A phenylalanine set among acidic residues on a helix marks the site where this antibody Fv meets its target, a DUF3775 domain-containing protein from Gammaproteobacteria.

Target sequence: MDRAESLRQIISFGQYREEAFDSLFNNPTDPESESVIASVEMLHAVLQKFIQGTISTDDLEEWAMFVEFRDDIDHSSIEDYIYALSNPDLMGGVDKDKIIQMAKLLEHM

Starting design: VH: EVQLVQSGAEVKKPGESLKISCKGSGYKYTFLVIGWVRQMPGKGLEWMGIIYLGRGFIRYSPSFQGQVTISADKSITTAYLQWSSLKASDTAMYYCARRGFSAPLAYWGQGTLVTVSS VL: DIVMTQTPLSSPVTLGQPASISCRSSQSLQFSFGLNGLSWLQQRPGQPPRLLIYDASNRFSGVPDRFSGSGAGTDFTLKISRVEAEDVGVYYCMQGPSGPYTFGGGTKVEIK

The predicted pose of the binder on its target:
């Protein structure tokens, strides 16, 4: 699996997400590599998966850390949300009501 | 009580390899994120890189990319910092630090002094 | 990378008097939800660093209330209301969430 496809599988919670993690472990980041965009639309879709119960609180925090850790993911349009989701205690914890409020905010951007 | 215990001081010659360790204990939650920090003699702090032990995500500081290897063994909650060929300029104190429940780099190891000389 | 600039480089202080340390970032560290991605560390002589303040103003567990942090955006301040002998050491600001972690150059607090 190529690097960009692996990133897309991971950040979208795609069906090949685990294979994507394994593939990235064996392929270090190239500084010349084109970035994959973590968009507002993608964040909104991830938050909906949490609201629907498809992913856990732990999955959401790990997702945010992954997006934060990768130099080849451009998360500039969602930076504030990545910071908050990577540090949930600064928000008083993560619960369904708070994630619903985040999703509503994203819909009005 | 959360503790980070680092391997002991090292005295090495240029060109030798080295792997130092940072073992965590007293951890109460699922995410374990360990950072490595260099402090050259009489100098400030430099972030080298960070590893998430759960899936092995690694992020290097640009200054250290390709200069060191960060790795982990999550089964024993241990992170590693490794050189394939030491230089005299690698002489420094090396700290590991981990993310706290609400704060980045909340807990620090005691440090590992690495001395590289002819 | 975000550059963190600390002033002063050295702060000799009479026991019981206040100390104030400034940190400036090259980019805003202010995020939505009232968050600021700035921490303060203390390194006593011969010891590893320890966390004092996170999110610009929150004292970490076990940190005395004579330490306080303030500021937002690009300008941050650590204050020690009454310097004690145990406060001698080097203080670092650090930014954490944007890109690689970066540290200020340090401010040495010493008793004169």
């Amino acid at each position: 699996m190529d690097r960009a496809e692996s990133l897309r599988q991971i950040i979208s919670f795609g069906q090949y997400r685990e294979e994507a993690f394994d593939s990235l472990f064996n392929n270090p980041t190239d500084p010349e590599s084109e970035s994959v965009i973590a968009s507002v639309e993608m964040l909104h879709a991830v938050l909906q998966k949490f609201i629907q119960g498809t992913i856990s609180t732990d999955d959401l925090e790990e997702w945010a850390m992954f997006v934060e850790f990768r130099d080849d993911i451009d998360h500039s349009s969602i930076e504030d949300y990545i910071y908050a989701l990577s540090n949930p205690d600064l928000m008083g914890g993560v619960d369904k009501d708070k994630i619903i409020q985040m999703a509503k905010l994203l819909e009005h951007m | 009580e959360v503790q980070l215990v680092q391997s002991g001081a090292e005295v090495k010659k240029p060109g030798e390899s080295l792997k130092i360790s940072c073992k965590g204990s007293g951890y109460k939650y699922t995410f374990l994120v360990i950072g490595w920090v260099r402090q050259m003699p009489g100098k400030g702090l430099e972030w080298m890189g960070i590893i998430y032990l759960g899936r092995g995500f690694i992020r290097y500081s640009p200054s250290f990319q390709g200069q060191v290897t960060i790795s982990a063994d999550k089964s024993i909650t241990t992170a590693y910092l490794q050189w394939s060929s030491l230089k005299a300029s690698d002489t420094a104190m090396y700290y590991c630090a981990r993310r706290g429940f609400s704060a980045p780099l909340a807990y620090w190891g005691q440090g590992t002094l690495v001395t590289v000389s002819s | 990378d975000i550059v963190m600039t600390q002033t002063p480089l050295s702060s000799p202080v009479t026991l019981g008097q206040p100390a104030s340390i400034s940190c400036r970032s090259s980019q805003s560290l202010q995020f939505s939800f009232g968050l600021n991605g700035l921490s303060w560390l203390q390194q006593r002589p011969g010891q590893p660093p320890r966390l004092l303040i996170y999110d610009a103003s929150n004292r970490f567990s076990g940190v005395p209330d004579r330490f306080s942090g303030s500021g937002a955006g690009t300008d941050f301040t650590l204050k020690i209301s009454r310097v004690e002998a145990e406060d001698v050491g080097v203080y670092y600001c650090m930014q954490g969430p944007s890109g690689p972690y970066t540290f200020g150059g340090g401010t040495k607090v010493e008793i004169k």

That phenylalanine is Phe69. Antibody residues carry HC or LC for the heavy or light chain, and unprefixed residues belong to the target. Numbering runs sequentially along each chain. All structures and binding outcomes here come from computational prediction, not from measurement. The starting design serves as the current lead until a mutant beats it.

What happens with HC Y52W/LC L35G? HC Tyr52 hydrogen-bonds to Glu62 and rests on Met65 and Phe69, while LC Leu35 touches Tyr83, Ala84 and Leu90. The mutant scores about level with the current lead, which stays. The tryptophan loses the hydrogen bond but adds Phe66, and the glycine makes no lasting contact. Gains and losses may cancel.

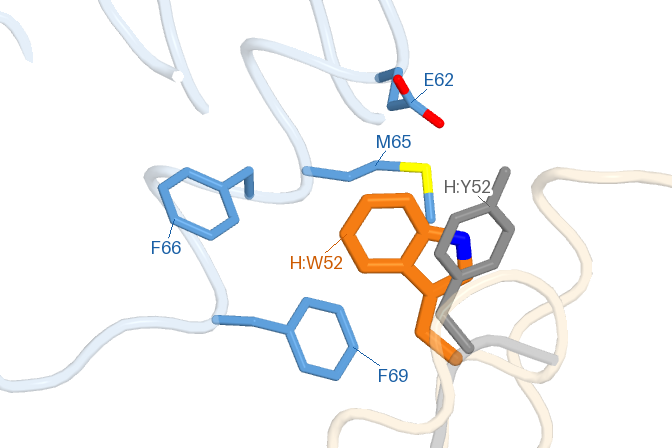
HC Y52W beside Glu62, Met65, Phe66 and Phe69, with the old side chain gray, the new one orange and target residues blue. In every panel, a dashed line is a polar contact in that particular model; the description keeps to bonds found in a majority of the models.

How does HC R55F fare, given that the arginine forms salt bridges with Glu18 and Glu62 and lies against Phe21, near the like-charged Arg17? The modelled interaction gets much weaker. No reliable pose emerges, which suggests that a ring cannot stand in for the charge pairing.

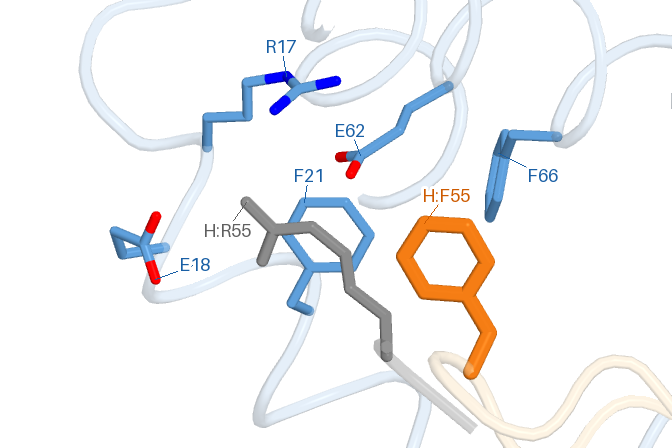
HC R55F with Arg17, Glu18, Phe21 and Glu62.

What does LC F33I do to a position that touches Tyr81, Ala84 and Met102? The score is essentially unchanged, and the current lead stays. Isoleucine reaches only Ala84, so the ring's wider contacts probably add little.

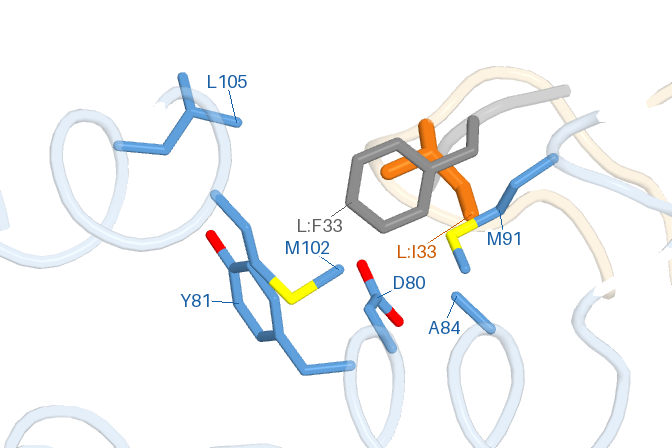
LC F33I near Tyr81, Ala84 and Met102.

What about LC G99L, at a CDR-L3 glycine with no stable target contact? This mutant scores above the current lead and takes its place. The leucine only grazes Glu68, while HC Phe57 gains contact with Met65. The benefit may be indirect, through a small adjustment in fit.

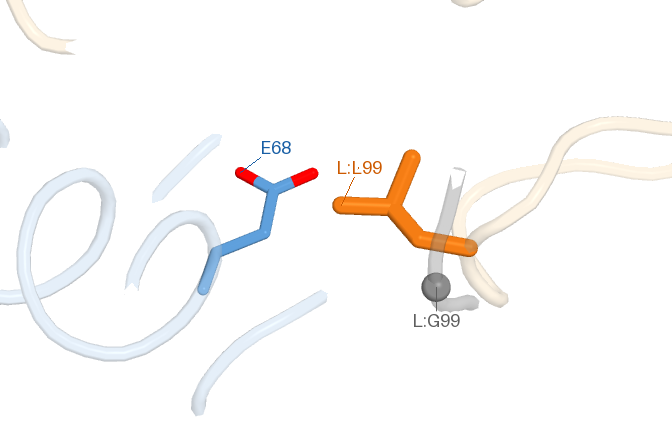
LC G99L next to Glu68.

HC Ser102 touches Leu90 and hydrogen-bonds to its backbone, so what follows from HC S102R? The mutant is far inferior by the score. The arginine contacts Asp89 instead, bonding through its own backbone without forming a salt bridge. This spot probably suits a small side chain, despite the nearby acid.

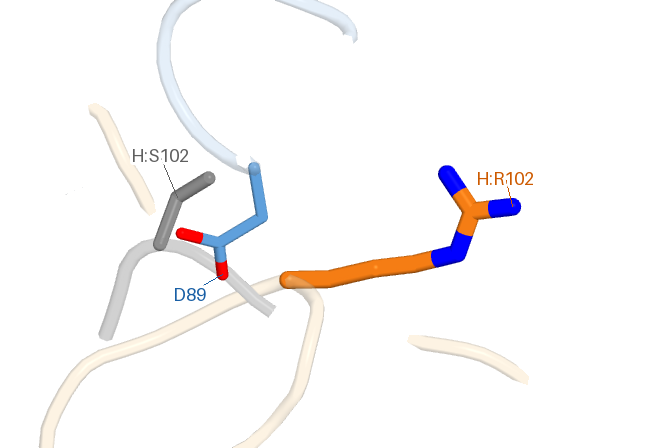
HC S102R beside Asp89, with the old binder laid onto the new pose.

How does HC R55N compare, with a neutral amide replacing the partner of Glu18 and Glu62? It scores below the current lead. The asparagine turns to Phe66 and the Phe69 backbone, and Glu62 leaves HC Tyr52 for HC Lys28 and HC Thr30. These new contacts apparently fall short of the original network.

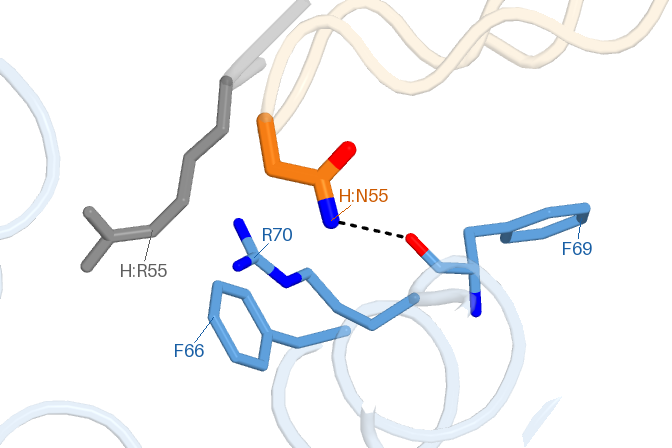
HC R55N near Phe66, Phe69 and Arg70, with the old binder laid onto the new pose.

What is the effect of HC R99Y, where the arginine forms a salt bridge with Glu68? The modelled interaction becomes far weaker. Tyrosine finds no steady partner, and HC Phe57 loses Glu62 and Met65. The missing charge pair is the likeliest cause.

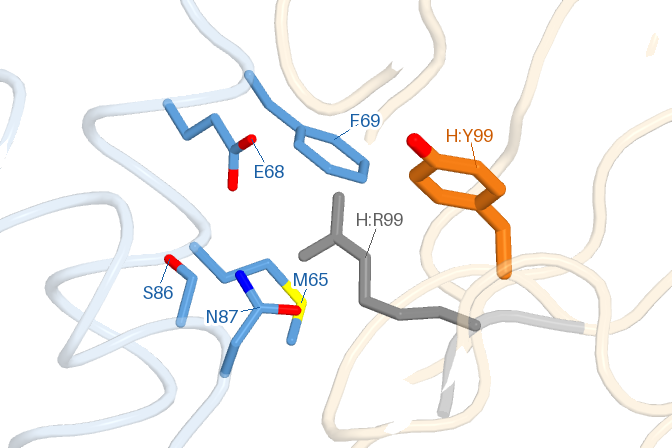
HC R99Y among Met65, Glu68, Phe69 and Ser86.

Where does HC F57P/LC L35Q land? HC Phe57 spans Phe21, Glu62, Met65, Phe66 and Phe69, and LC Leu35 meets Tyr83 and Leu90. The pair scores far below the current lead. Glutamine keeps the leucine's partners, whereas proline touches only Phe69 and Arg70. Lost aromatic packing is a plausible reason, though neither replacement is tested alone.

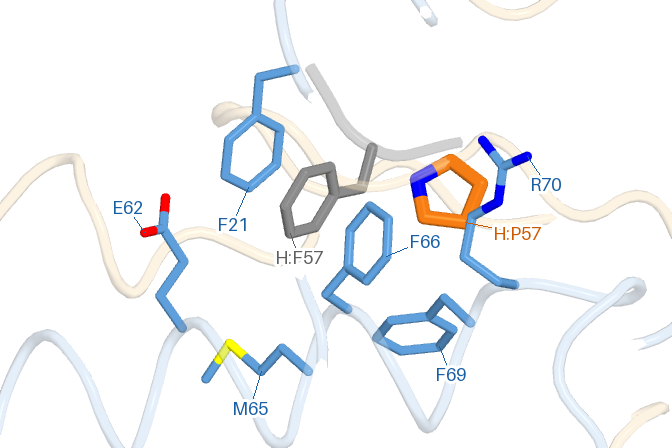
HC F57P with Phe21, Met65, Phe66, Phe69 and Arg70.

What comes of LC F31N, which replaces a ring lying against Glu79, Asp80 and Tyr83? The modelled interaction gets stronger, and this mutant becomes the current lead. Asparagine keeps only Asp80, while LC Phe33 gains Met91 and LC Leu99 gains Phe69. A small polar group may suit this acidic patch better than a hydrophobic ring.

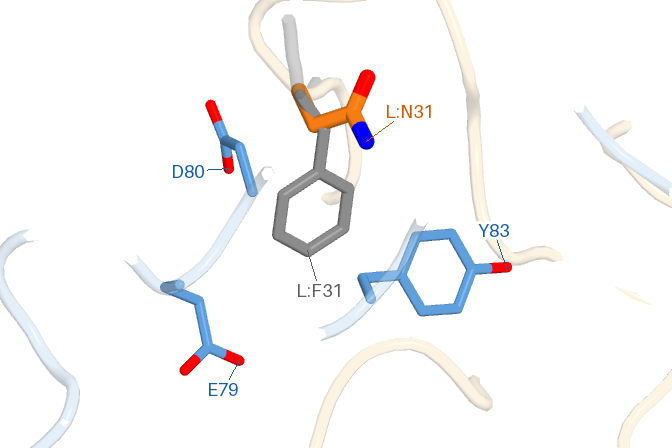
LC F31N beside Glu79, Asp80 and Tyr83.

What if HC R55M puts a long, uncharged side chain where arginine bridges Glu18 and Glu62? By the score, the result is greatly inferior. The complex cannot be placed with confidence, so length and flexibility seem insufficient without the charge.

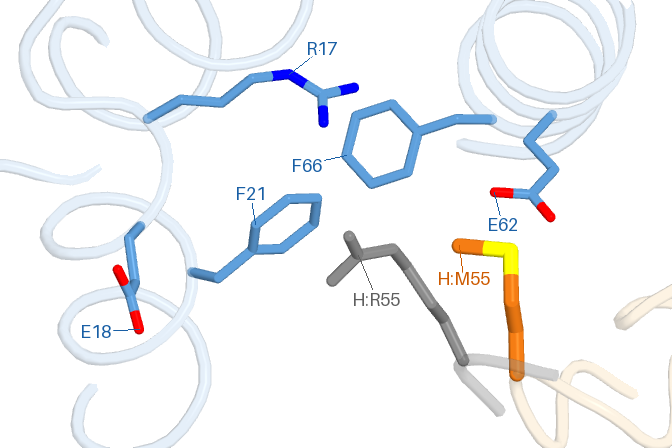
HC R55M with Glu18, Phe21 and Glu62.

How does HC F101P/LC P97R perform, when HC Phe101 only brushes Asp89 and LC Pro97 rests on Tyr83? It is superior by the score, and both replacements join the current lead. HC Pro101 settles against Asp89 with a hydrogen bond between their backbones, and LC Arg97 forms salt bridges with Glu79 and Asp80. Backbone fit, charge pairing or both could be responsible.

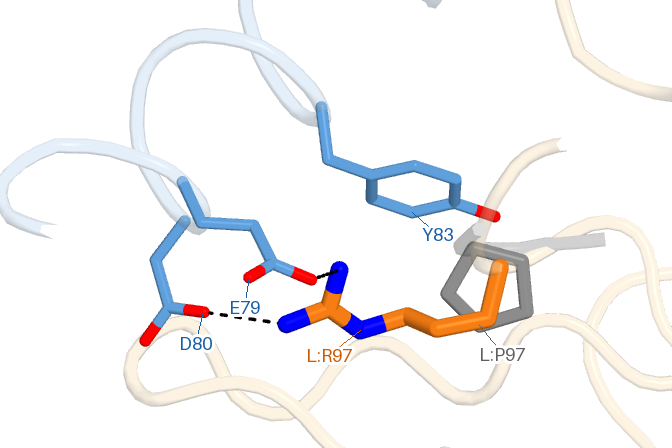
LC P97R near Glu79, Asp80 and Tyr83.

Does LC N36L matter, at a residue in marginal contact with Tyr83? The modelled interaction stays about the same, and the replacement is not kept. Leucine makes no stable contact, and small gains and losses elsewhere may balance.

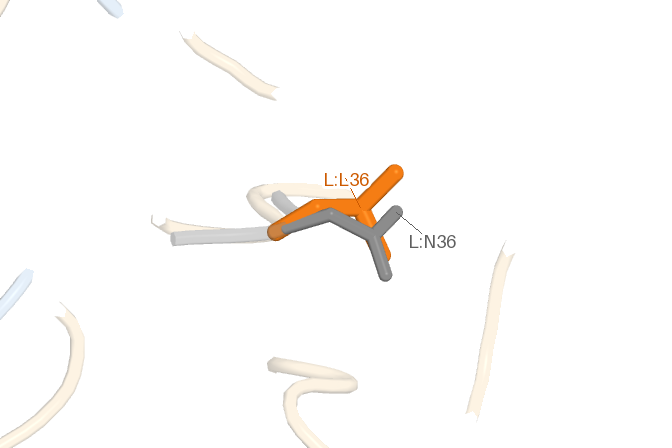
LC N36L, with no target residue close enough to draw.

What results from HC Y52L/HC F57W? The tyrosine bonds to Glu62 and touches Met65, and the phenylalanine covers the patch around Phe66. This mutant scores below the current lead. Leucine loses steady contact, and tryptophan retains only Phe21 and Phe66. Thinner packing over Glu62 and Met65 may explain the drop, with either replacement contributing.

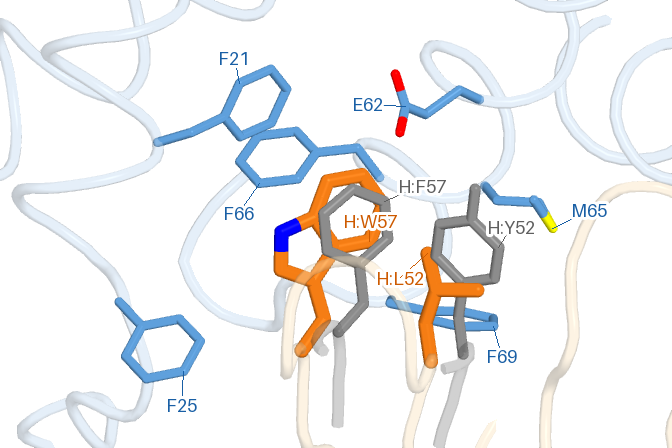
HC Y52L/HC F57W with Phe21, Glu62, Met65, Phe66 and Phe69.

And HC F57D/LC Y54R, which puts charges in place of that same phenylalanine and a framework tyrosine touching Leu90? The modelled interaction weakens sharply. With no dependable pose, there are no contacts to inspect. Both charges would face largely hydrophobic surfaces, a likely penalty, but their effects cannot be separated.

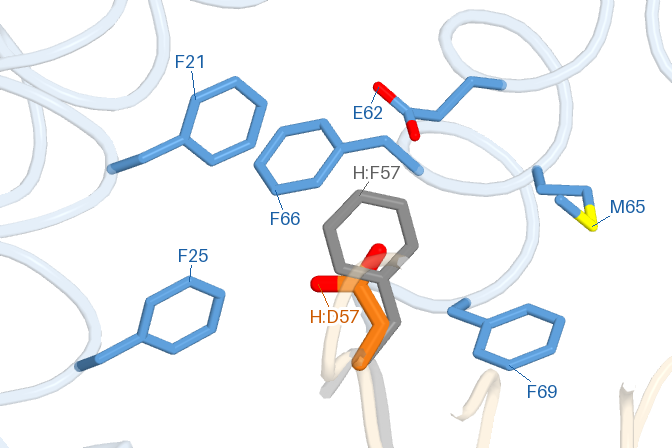
HC F57D laid onto the earlier design's pose, near Phe21, Glu62, Phe66 and Phe69.

What does HC I51W change, given that the isoleucine scarcely reaches Phe69? The mutant is inferior by the score. Tryptophan makes no lasting contact, and HC Phe57 comes away from Phe21, Glu62 and Met65. The added bulk probably distorts CDR-H2.

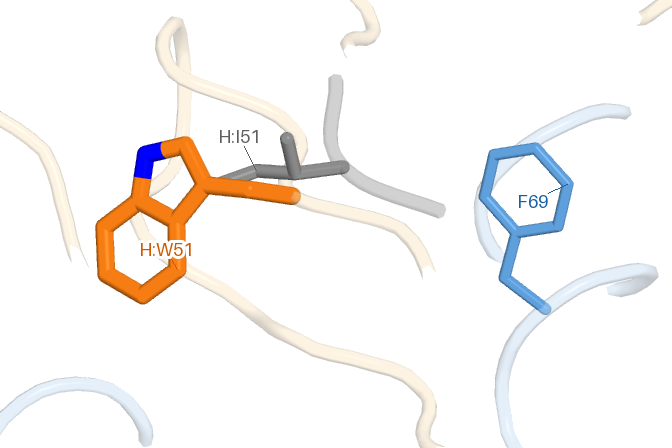
HC I51W near Phe69.

How does HC Y52N do in place of the ring that contacts Met65 and hydrogen-bonds to Glu62? The modelled interaction gets weaker. Asparagine just skims Met65, and HC Phe57 loses Glu62 and Met65. Since the earlier mutant with tryptophan here holds level without the hydrogen bond, aromatic packing may matter more than the hydroxyl.

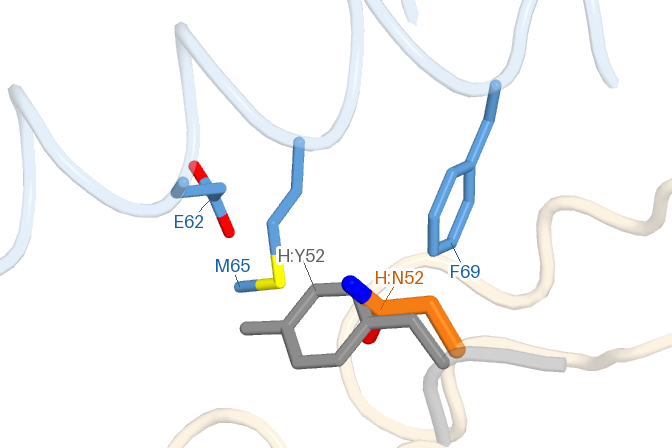
HC Y52N beside Glu62, Met65 and Phe69.

What happens under HC R55Y/LC G96L, replacing the arginine paired with Glu18 and Glu62 and a glycine that lightly touches Tyr83? The mutant scores far below the current lead. Its pose is unresolved. Losing the arginine could be enough, judging by the single replacements there, although the leucine may also contribute.

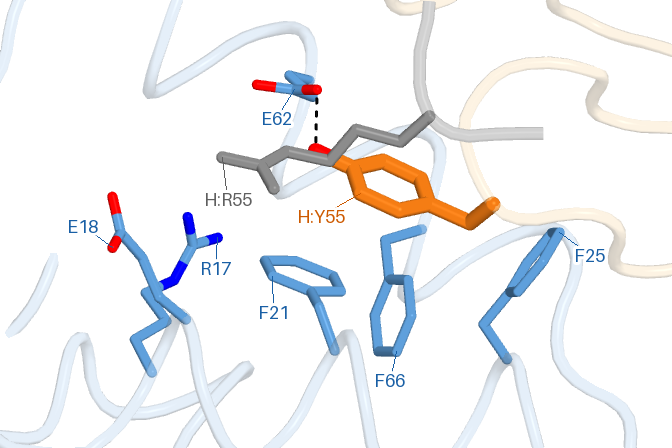
HC R55Y with Arg17, Glu18, Phe21 and Glu62.

How does HC R55L/HC F57I compare, with aliphatic side chains replacing that salt-bridging arginine and the ring spanning Phe21, Met65, Phe66 and Phe69? It is much inferior by the score. Leucine touches Phe21 and Phe66, and isoleucine meets Phe66, Phe69 and Arg70. Hydrophobic contact survives, but apparently cannot offset the combined loss of charge and ring.

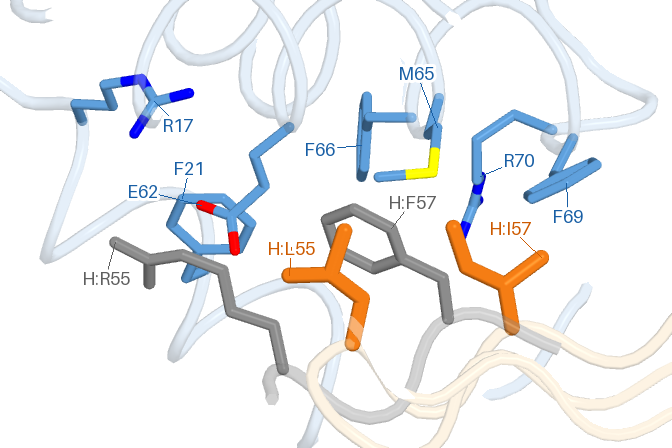
HC R55L/HC F57I among Phe21, Glu62, Phe66, Phe69 and Arg70.

The best design overall carries HC F101P/LC F31N/LC P97R/LC G99L. It scores far above the start, and its interface is predicted with confidence.

Final design: VH: EVQLVQSGAEVKKPGESLKISCKGSGYKYTFLVIGWVRQMPGKGLEWMGIIYLGRGFIRYSPSFQGQVTISADKSITTAYLQWSSLKASDTAMYYCARRGPSAPLAYWGQGTLVTVSS VL: DIVMTQTPLSSPVTLGQPASISCRSSQSLQNSFGLNGLSWLQQRPGQPPRLLIYDASNRFSGVPDRFSGSGAGTDFTLKISRVEAEDVGVYYCMQGRSLPYTFGGGTKVEIK

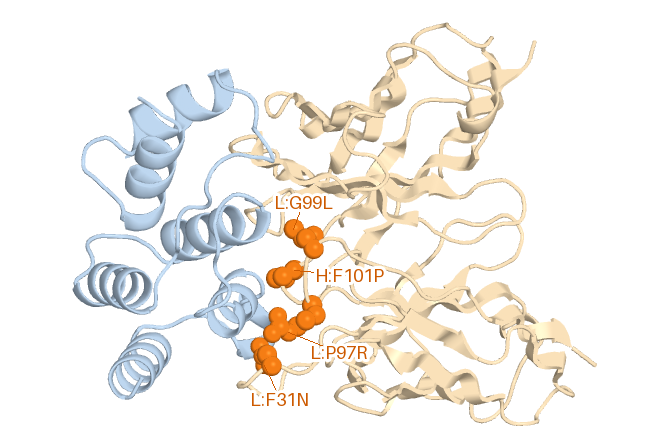
The whole final complex, with the target pale blue, the binder pale orange and the side chains that differ from the start as orange spheres.

The predictions favor a binder with an aromatic center flanked by well-placed positive charges. The center needs HC Phe57 across Phe21, Met65, Phe66 and Phe69, and an aromatic residue such as HC Tyr52 over Glu62 and Met65. Around it, HC Arg55 pairs with Glu18 and Glu62, and HC Arg99 with Glu68. They also favor the small HC Ser102 by Leu90, the polar LC Asn31 by Asp80 and LC Leu99 by Glu68 and Phe69. HC Pro101 at Asp89 and LC Arg97 at Glu79 and Asp80 are supported as a pair.

For predicted binding, avoid neutralizing HC Arg55 or HC Arg99, removing the CDR-H2 rings, or putting bulky side chains in place of HC Ile51 or HC Ser102.